The site on this TfoX/Sxy family protein posed a mixed chemical problem: methionines and phenylalanines lay among arginines, lysines and exposed backbone, so a binder had to cover a greasy surface while accommodating the polar groups around it. The binder was a nanobody, numbered here sequentially along its chain. The structures were predicted, and every effect on binding was a computational judgement of the modelled interface, with nothing measured.

Target: MAYDELLAKRVQKTLAACGLEFIERKMFGGIAFMLNGNMCCGIIQDELVLRVGRETAREMIQDDHIRTMDFTGRPMHGFVMVEAEALMNNNSLFEWLEPAISFASSLPPK

Starting nanobody: QVKLEESGGGLVQAGGSLRLSCAASGRITDNYLVGWFRQTPGKERELVAAIGWGTDITHYADSVKGRFTISRDNAKSTVYLQMNSLKPEDTAVYYCAAYDARDWDQYWGPGTQVTVSS

Predicted structure:
């Protein structure tokens, strides 16, 4: 399965512009961006995956284009998926990634 | 550590069927997906099908929907891919993969060749 490689390059450039060191990890149908051993964000097909923590995720899923990640058949609380339609609207990619960058930066390194 | 070993590959005529098996050893828990990728020379591996280890969730590539069926037998620690109505474009090396969603780790088997003759 492919993921949106142009979106992945946008994420890579955005993280690099923030001065972040990250590791890319390919996964089932997608790619994940790891900060200090902690998952920060990723892409499955054309959707953006964000690890934002439970409280922020609960707020974000009020948007019809955002849902709790359940790719394994279990809700992964603290993780959301953002539909491509929302990414095509007028928000910058950094604005989408900022909550995930903040959450991952708050975790101890692994 | 998870180890994966595929079997059941081979040569089959177009329109035929094959059943792939993936035997897993090591600890696989309910947060895992296990499934199949395939790769042709010069291309990256693409998802074919995946199944949740502790759930009934399944994922299929559009190109195989209706023709392939993924299933599991947790007692044997085995995942199966039933491939029906095979086409020459299904020719590839098929890799079993297991994905640990908690740690975002992925494990691969060595692969098994499937060749569909026209």
């Amino acid at each position: 399965m492919a993921y949106d490689e142009l979106l992945a390059k946008r994420v890579q450039k955005t993280l690099a512009a923030c001065g972040l060191e990250f590791i890319e990890r390919k996964m089932f149908g997608g790619i994940a961006f790891m900060l200090n051993g902690n998952m920060c964000c990723g892409i499955i097909q054309d959707e953006l995956v964000l690890r934002v923590g439970r409280e922020t995720a609960r707020e974000m899923i009020q948007d019809d284009h955002i849902r709790t990640m359940d790719f394994t058949g279990r809700p992964m609380h603290g993780f959301v998926m953002v539909e491509a339609e929302a990414l095509m609207n007028n928000n910058s990619l950094f604005e989408w990634l900022e909550p995930a960058i903040s959450f991952a930066s708050s975790l101890p390194p692994k | 550590q998870v180890k994966l070993e595929e079997s059941g590959g081979g040569l089959v005529q177009a329109g035929g069927s094959l059943r792939l098996s993936c035997a897993a050893s090591g600890r696989i828990t309910d947060n895992y997906l296990v499934g199949w990728f395939r790769q042709t020379p010069g291309k990256e591996r693409e998802l074919v099908a995946a199944i949740g280890w502790g759930t009934d969730i399944t994922h299929y590539a559009d190109s195989v929907k209706g023709r392939f069926t993924i299933s599991r037998d947790n007692a044997k620690s085995t995942v199966y891919l039933q491939m029906n109505s095979l086409k020459p474009e299904d020719t590839a090396v098929y890799y079993c993969a297991a994905y640990d969603a908690r740690d975002w780790d992925q494990y691969w088997g060595p692969g098994t060749q499937v060749t569909v003759s026209s």

In the starting model, all three binding loops (CDR1 to CDR3) met the target, and several binder side chains, including framework Phe37 and Leu47, gathered around the target's Phe28. Each step altered the best design so far, and its substitutions were kept only if they improved on it.

## Step 1: position 33

With tyrosine in place of Leu33 in CDR1, the binder was predicted to hold the target less firmly. Leucine had rested against the target's Phe28, Phe71 and Thr72, whereas the variant could not be docked with confidence. The larger, rigid ring may not have fitted among them.

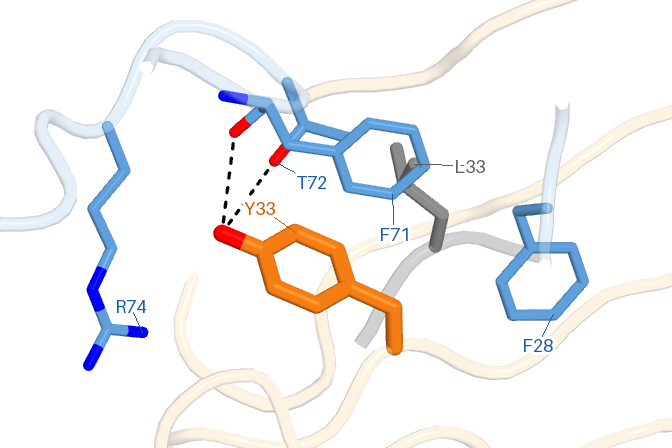
Tyrosine in place of Leu33 near target Phe28, Phe71, Thr72 and Arg74, with the old side chain gray, the new one orange and the target's residues blue. These views use one predicted model apiece and draw its polar contacts as dashes; a bond that most other predictions lack is treated as absent in the text.

## Step 2: positions 33, 52 and 55

In the variant with arginine in place of Leu33, alanine in place of Gly52 and methionine in place of Thr55, predicted recognition of the target was poorer. No reliable arrangement emerged. Arginine brought charge to a nonpolar contact, and methionine lacked the hydroxyl with which CDR2's Thr55 had bonded to the backbone of target Thr72, but their effects could not be separated.

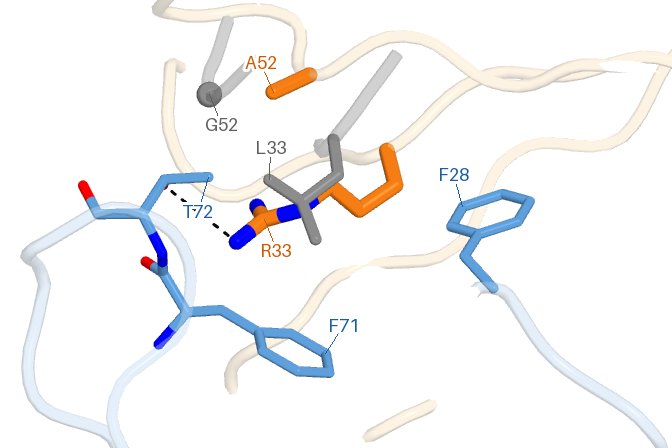
Arginine in place of Leu33 and alanine in place of Gly52, with target Phe28, Phe71 and Thr72.

## Step 3: positions 30, 57 and 105

For tyrosine in place of Asp30, threonine in place of Ile57 and valine in place of Asp105, the computed binding verdict was steady. Salt bridges to the target's Arg74 and Arg25 disappeared, although Tyr30 still lay against Arg74. Thr57 kept target Gly73 but lost Thr72. Neither bridge seemed essential in this combination.

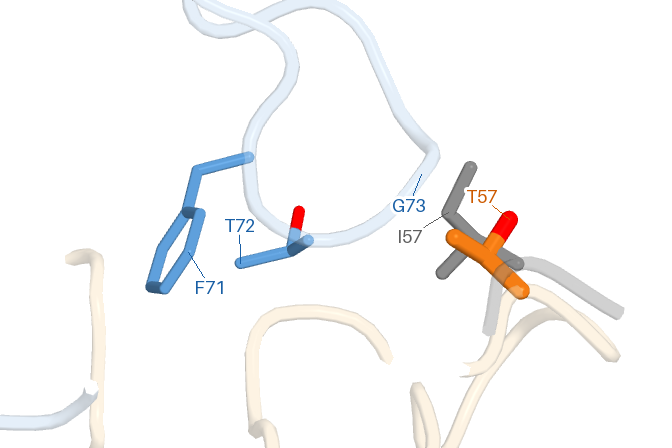
Threonine in place of Ile57, with target Phe71, Thr72 and Gly73.

## Step 4: positions 101, 104 and 105

The model suggested that glycine in place of Ala101, tyrosine in place of Trp104 and threonine in place of Asp105, all in CDR3, left affinity about where it was. Gly101 only grazed the target, and both bonds to target Arg25 were gone. Tyr104 still met the target's Met27, Met39 and Met69 and added Met76, perhaps preserving enough nonpolar contact.

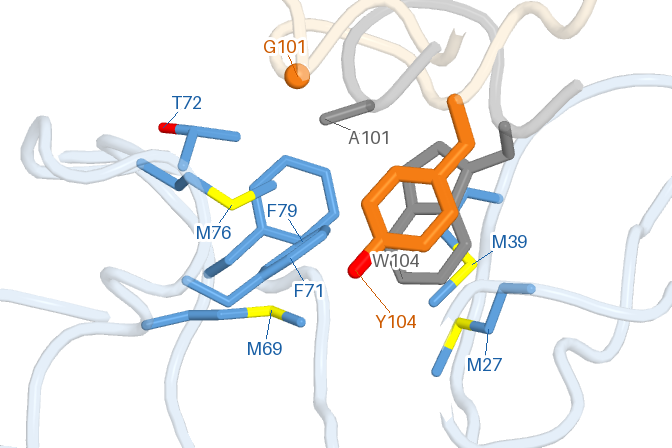
Tyrosine in place of Trp104 and glycine in place of Ala101, amid target Met27, Met39, Met69, Phe71, Thr72, Met76 and Phe79.

## Step 5: position 101

With phenylalanine introduced in place of Ala101, predicted affinity rose sharply. Alanine had packed only against target Met76; the ring also reached Met27, Phe28, Ile44, Met69, Phe71 and Thr72. It apparently filled a hydrophobic hollow, where flexible methionines could mould around it. The binder's Asp30 and Gly54 gained backbone hydrogen bonds to target Thr72 and Arg74, and its Asn31 met Met76, while its His59 lost a bond to the Phe71 backbone. This became the best design so far.

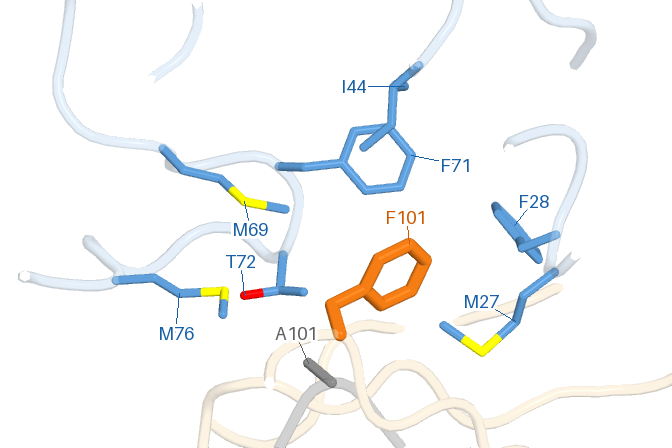
Phenylalanine in place of Ala101, among target Met27, Phe28, Ile44, Met69, Phe71, Thr72 and Met76.

## Step 6: position 32

With leucine in place of Tyr32, the binder appeared in the model to underperform the best design so far. Both side chains merely brushed target Thr72, so direct contact explained little. The binder's Asp30 and Gln106 lost hydrogen bonds to the target, suggesting that tyrosine had helped support the loops.

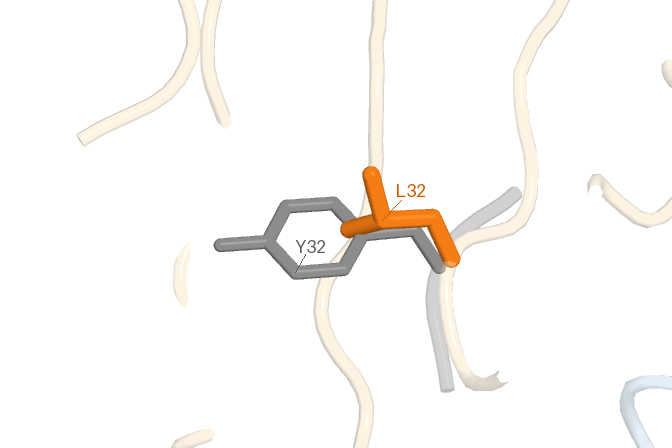
Leucine in place of Tyr32, with no target residue near enough to be drawn.

## Step 7: positions 31, 105 and 106

With tryptophan in place of Asn31, arginine in place of Asp105 and isoleucine in place of Gln106, the modelled binder held the target less firmly. Trp31 kept the contact with target Met76, but Arg105 set a positive charge beside target Arg25, and Ile106 could not repeat glutamine's hydrogen bond to the backbone of target Lys26. Either change could have contributed.

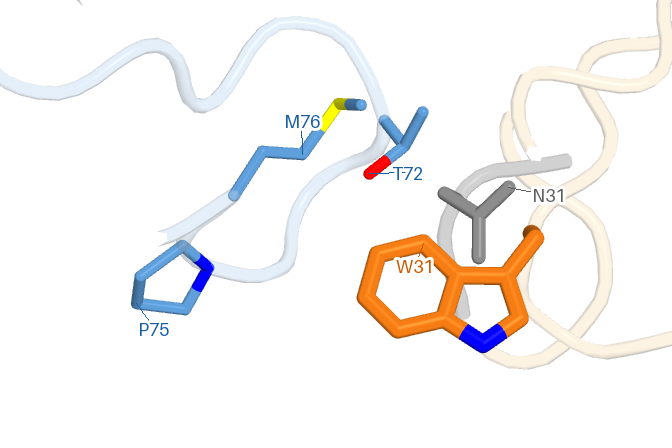
Tryptophan in place of Asn31, with target Thr72, Pro75 and Met76.

## Step 8: position 99

In the variant with valine in place of Tyr99 in CDR3, computed recognition was poorer. Valine still touched the target's Met27 and Phe28, though probably over less surface than a ring. Other contacts were reshuffled, with the binder's Asn31 and His59 leaving target Met76 and Phe28 respectively.

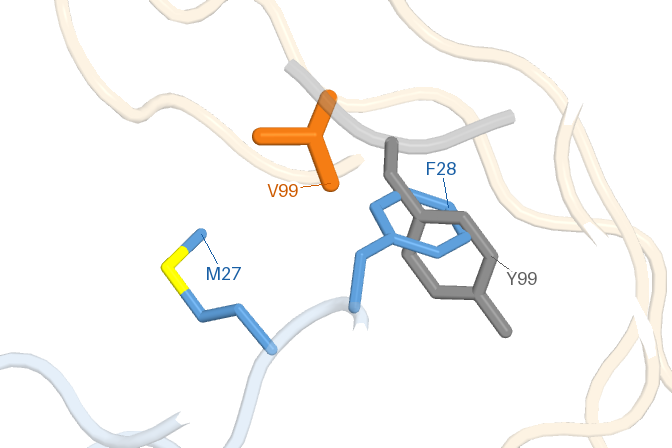
Valine in place of Tyr99, with target Met27 and Phe28.

## Step 9: positions 50, 55 and 57

For serine in place of Ala50, valine in place of Thr55 and phenylalanine in place of Ile57, the predicted verdict was much worsened binding. The model found no dependable placement. Plausible costs included a new hydroxyl against target Phe28 and the removal of the one bonded to target Thr72.

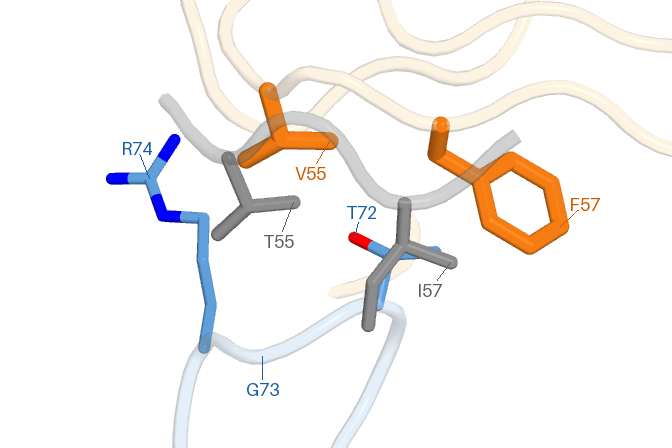
Valine in place of Thr55 and phenylalanine in place of Ile57, with target Thr72, Gly73 and Arg74.

## Step 10: position 103

The model suggested that glutamate in place of Asp103 left affinity essentially unchanged. The salt bridge to target Lys110 survived, while a backbone hydrogen bond to target Arg25 did not. Lysine's flexibility may have accommodated either length of acid. Aspartate stayed.

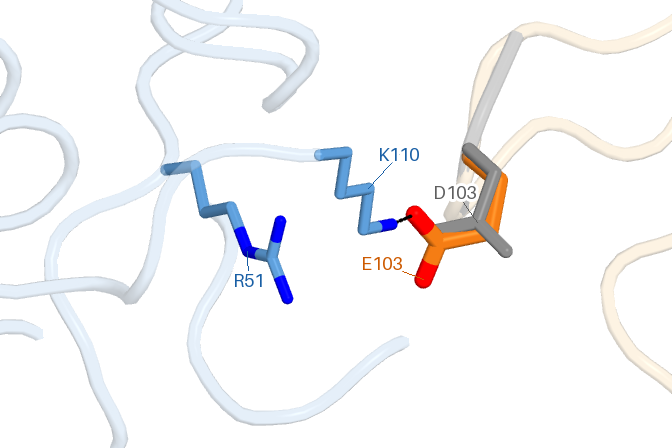
Glutamate in place of Asp103, with target Arg51 and Lys110.

## Step 11: position 33

With valine introduced in place of Leu33, predicted affinity fell steeply, and the complex was too uncertain to read contacts from. Since the larger tyrosine had also fared poorly, the space by the target's Phe28, Phe71 and Thr72 seemed to need a close fit.

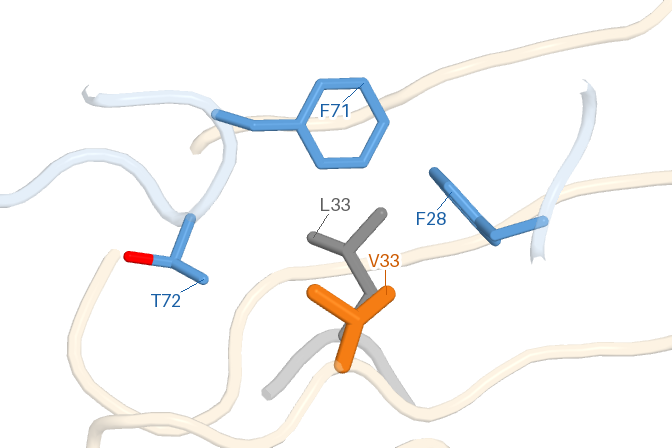
Valine in place of Leu33, with target Phe28, Phe71 and Thr72.

## Step 12: position 106

With isoleucine in place of Gln106, the modelled binder fell far short of the best design so far. Glutamine had bonded to the backbone of target Lys26 and lain against Met27; isoleucine made no lasting contact. The amide probably anchored this end of CDR3. The contacts did not explain why this substitution cost more alone than in step 7.

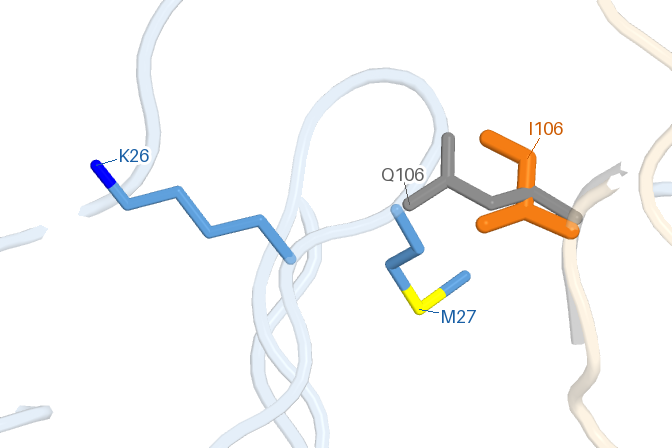
Isoleucine in place of Gln106, with target Lys26 and Met27.

## Step 13: positions 55, 57 and 99

With aspartate in place of Thr55, tyrosine in place of Ile57 and arginine in place of Tyr99, the binder was predicted to hold the target far less firmly. Its position was uncertain. Charges had replaced a hydrogen-bond donor to target Thr72 and a ring against target Met27 and Phe28, and both may have been costly to bury.

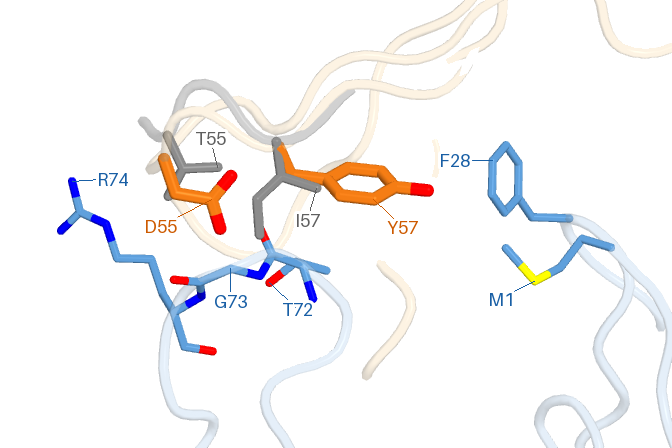
Aspartate in place of Thr55 and tyrosine in place of Ile57, laid onto the earlier design's pose, with target Met1, Phe28, Thr72, Gly73 and Arg74.

## Step 14: positions 103, 104 and 105

In the variant with leucine in place of Asp103, tyrosine in place of Trp104 and tyrosine in place of Asp105, predicted recognition was much poorer, with no trustworthy docking. The acids paired with target Lys110 and Arg25 were removed together, along with the indole covering target Met27, Gly30, Ile31, Ala32, Met39 and Ile44. Step 4 had tolerated Tyr104 and the loss of Asp105, so the combination or the newer Phe101 setting may have mattered.

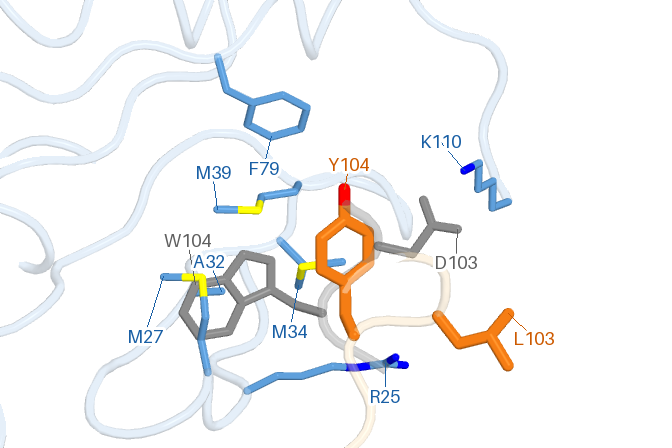
Tyrosine in place of Trp104 and leucine in place of Asp103, with target Arg25, Met27, Ala32, Met34, Met39, Phe79 and Lys110.

## Step 15: positions 99, 100 and 102

For aspartate in place of Tyr99, arginine in place of Asp100 and valine in place of Arg102, the computed verdict was worsened binding. Asp99 stayed against target Met27 and Phe28 and bonded to the Phe28 backbone, but neither Arg100 nor Val102 held a contact. Removing Arg102 relieved a like-charge approach to target Arg51 while giving up packing on Phe79. Lost nonpolar contact may have outweighed the polar gains.

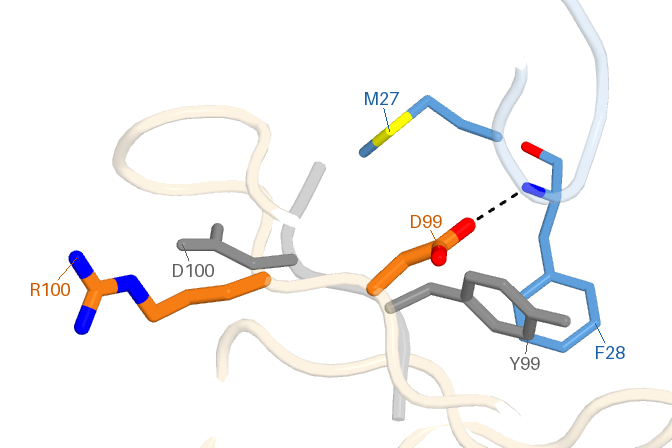
Aspartate in place of Tyr99 and arginine in place of Asp100, with target Met27 and Phe28.

## Step 16: positions 50, 57 and 59

The model suggested that phenylalanine in place of Ala50, serine in place of Ile57 and methionine in place of His59 left affinity far lower. It could not settle on a complex. Ala50 and His59 had both bordered target Phe28, and a ring replacing the small methyl group may have crowded it, though this was not tested alone.

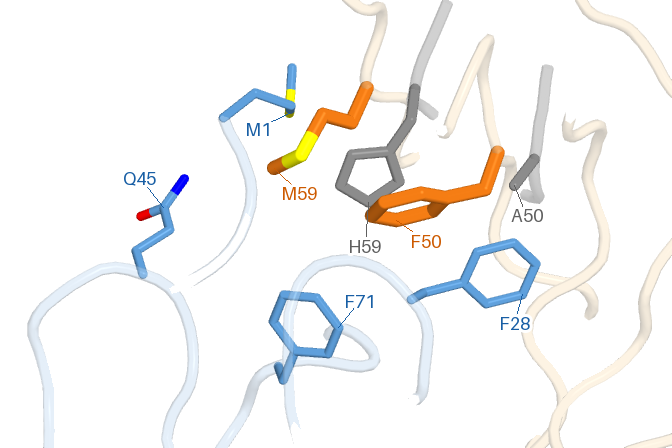
Methionine in place of His59 and phenylalanine in place of Ala50, with target Met1, Phe28, Gln45 and Phe71.

## Step 17: position 33

With isoleucine introduced in place of Leu33, computed affinity dropped sharply. The isomer kept target Phe28 and Phe71 but lost Thr72, and the binder's Asp30 and Asn31 also gave up contacts. With size and hydrophobicity nearly unchanged, the likely cause was shape: isoleucine, like valine, branches next to the backbone.

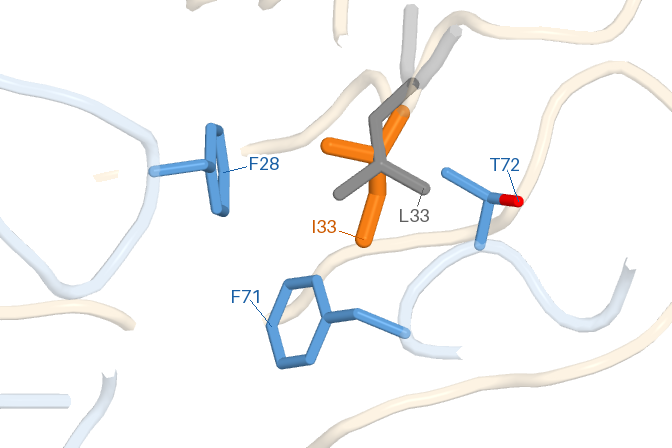
Isoleucine in place of Leu33, with target Phe28, Phe71 and Thr72.

## Step 18: position 52

With alanine in place of Gly52, the binder was predicted to trail the best design so far by a wide margin. The added methyl pressed on target Thr72, which glycine had only skimmed, and the binder shifted, its Asp30 and Leu33 both losing their interactions with Thr72. Glycine had apparently left room for this target loop.

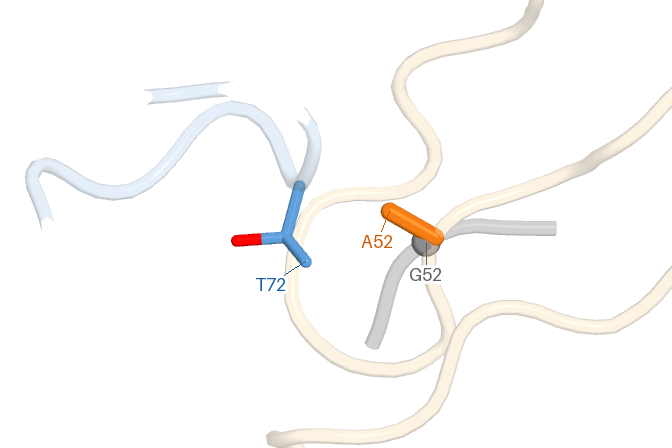
Alanine in place of Gly52, with target Thr72.

## Step 19: positions 30, 57 and 99

With tyrosine in place of Asp30, arginine in place of Ile57 and phenylalanine in place of Tyr99, the binder was predicted to hold the target far more firmly. Ile57 had touched only target Gly73; arginine also lay along Thr72 and bonded to the backbone of Asp70 and Phe71, a task suited to its long reach and multiple donors. Tyr30 gave up the salt bridge to target Arg74 but kept that packing and the backbone bond to Thr72. Phe99 remained on target Met27 and Phe28. Arg57 made the clearest new contacts, but no substitution was isolated, and all three were kept.

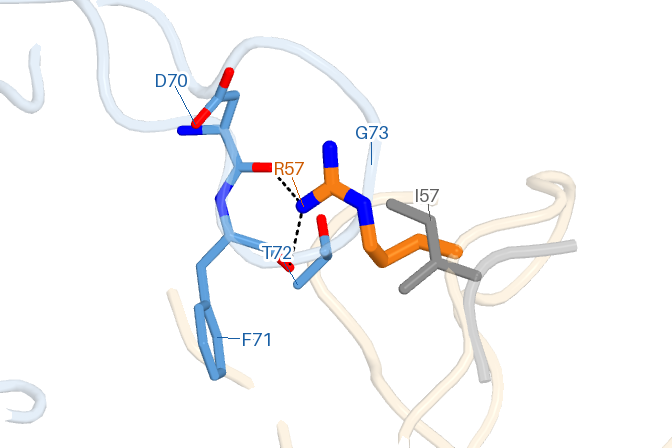
Arginine in place of Ile57, with target Asp70, Phe71, Thr72 and Gly73.

## What the predictions favored

The best design overall carried Tyr30, Arg57, Phe99 and Phe101. Its interface was modelled confidently, and its predicted binding was far better than at the start.

Final nanobody: QVKLEESGGGLVQAGGSLRLSCAASGRITYNYLVGWFRQTPGKERELVAAIGWGTDRTHYADSVKGRFTISRDNAKSTVYLQMNSLKPEDTAVYYCAAFDFRDWDQYWGPGTQVTVSS

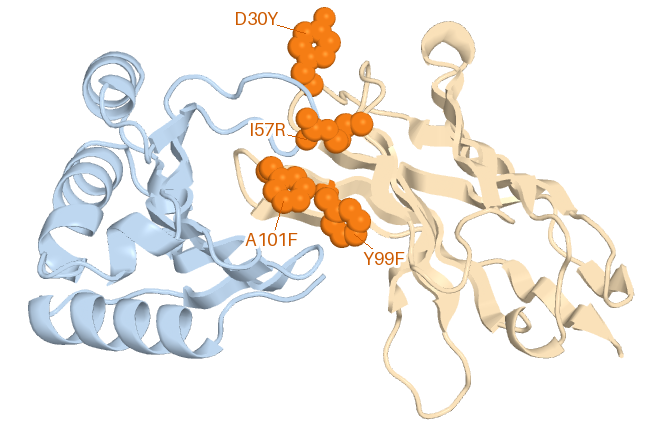
The whole final complex, with the target pale blue, the binder pale orange and side chains differing from the start as orange spheres.

The predictions favored a closely fitted hydrophobic centre. The clearest single gain came from the binder's Phe101, in the hollow lined by target Met27, Phe28, Ile44, Met69, Phe71 and Met76. Beside it, they favored an aromatic ring at binder position 99, leucine specifically at 33 and glycine at 52, with Tyr32 apparently in support. The binder's Ala50 and Trp104 were retained, though neither was varied alone.

Around that centre, the favored design bonded to target backbone: Gln106 to Lys26, Thr55 to Thr72, and Arg57 to Asp70 and Phe71, the last two supported only by combined substitutions. Salt bridges seemed more negotiable, although either acid served at binder position 103.

The models argued against reshaping Leu33, adding even a methyl at 52, shrinking the ring at 99 or putting a nonpolar side chain in place of Gln106. More tentatively, they discouraged charge or extra bulk against the target's Phe28 and a positive charge facing its Arg25.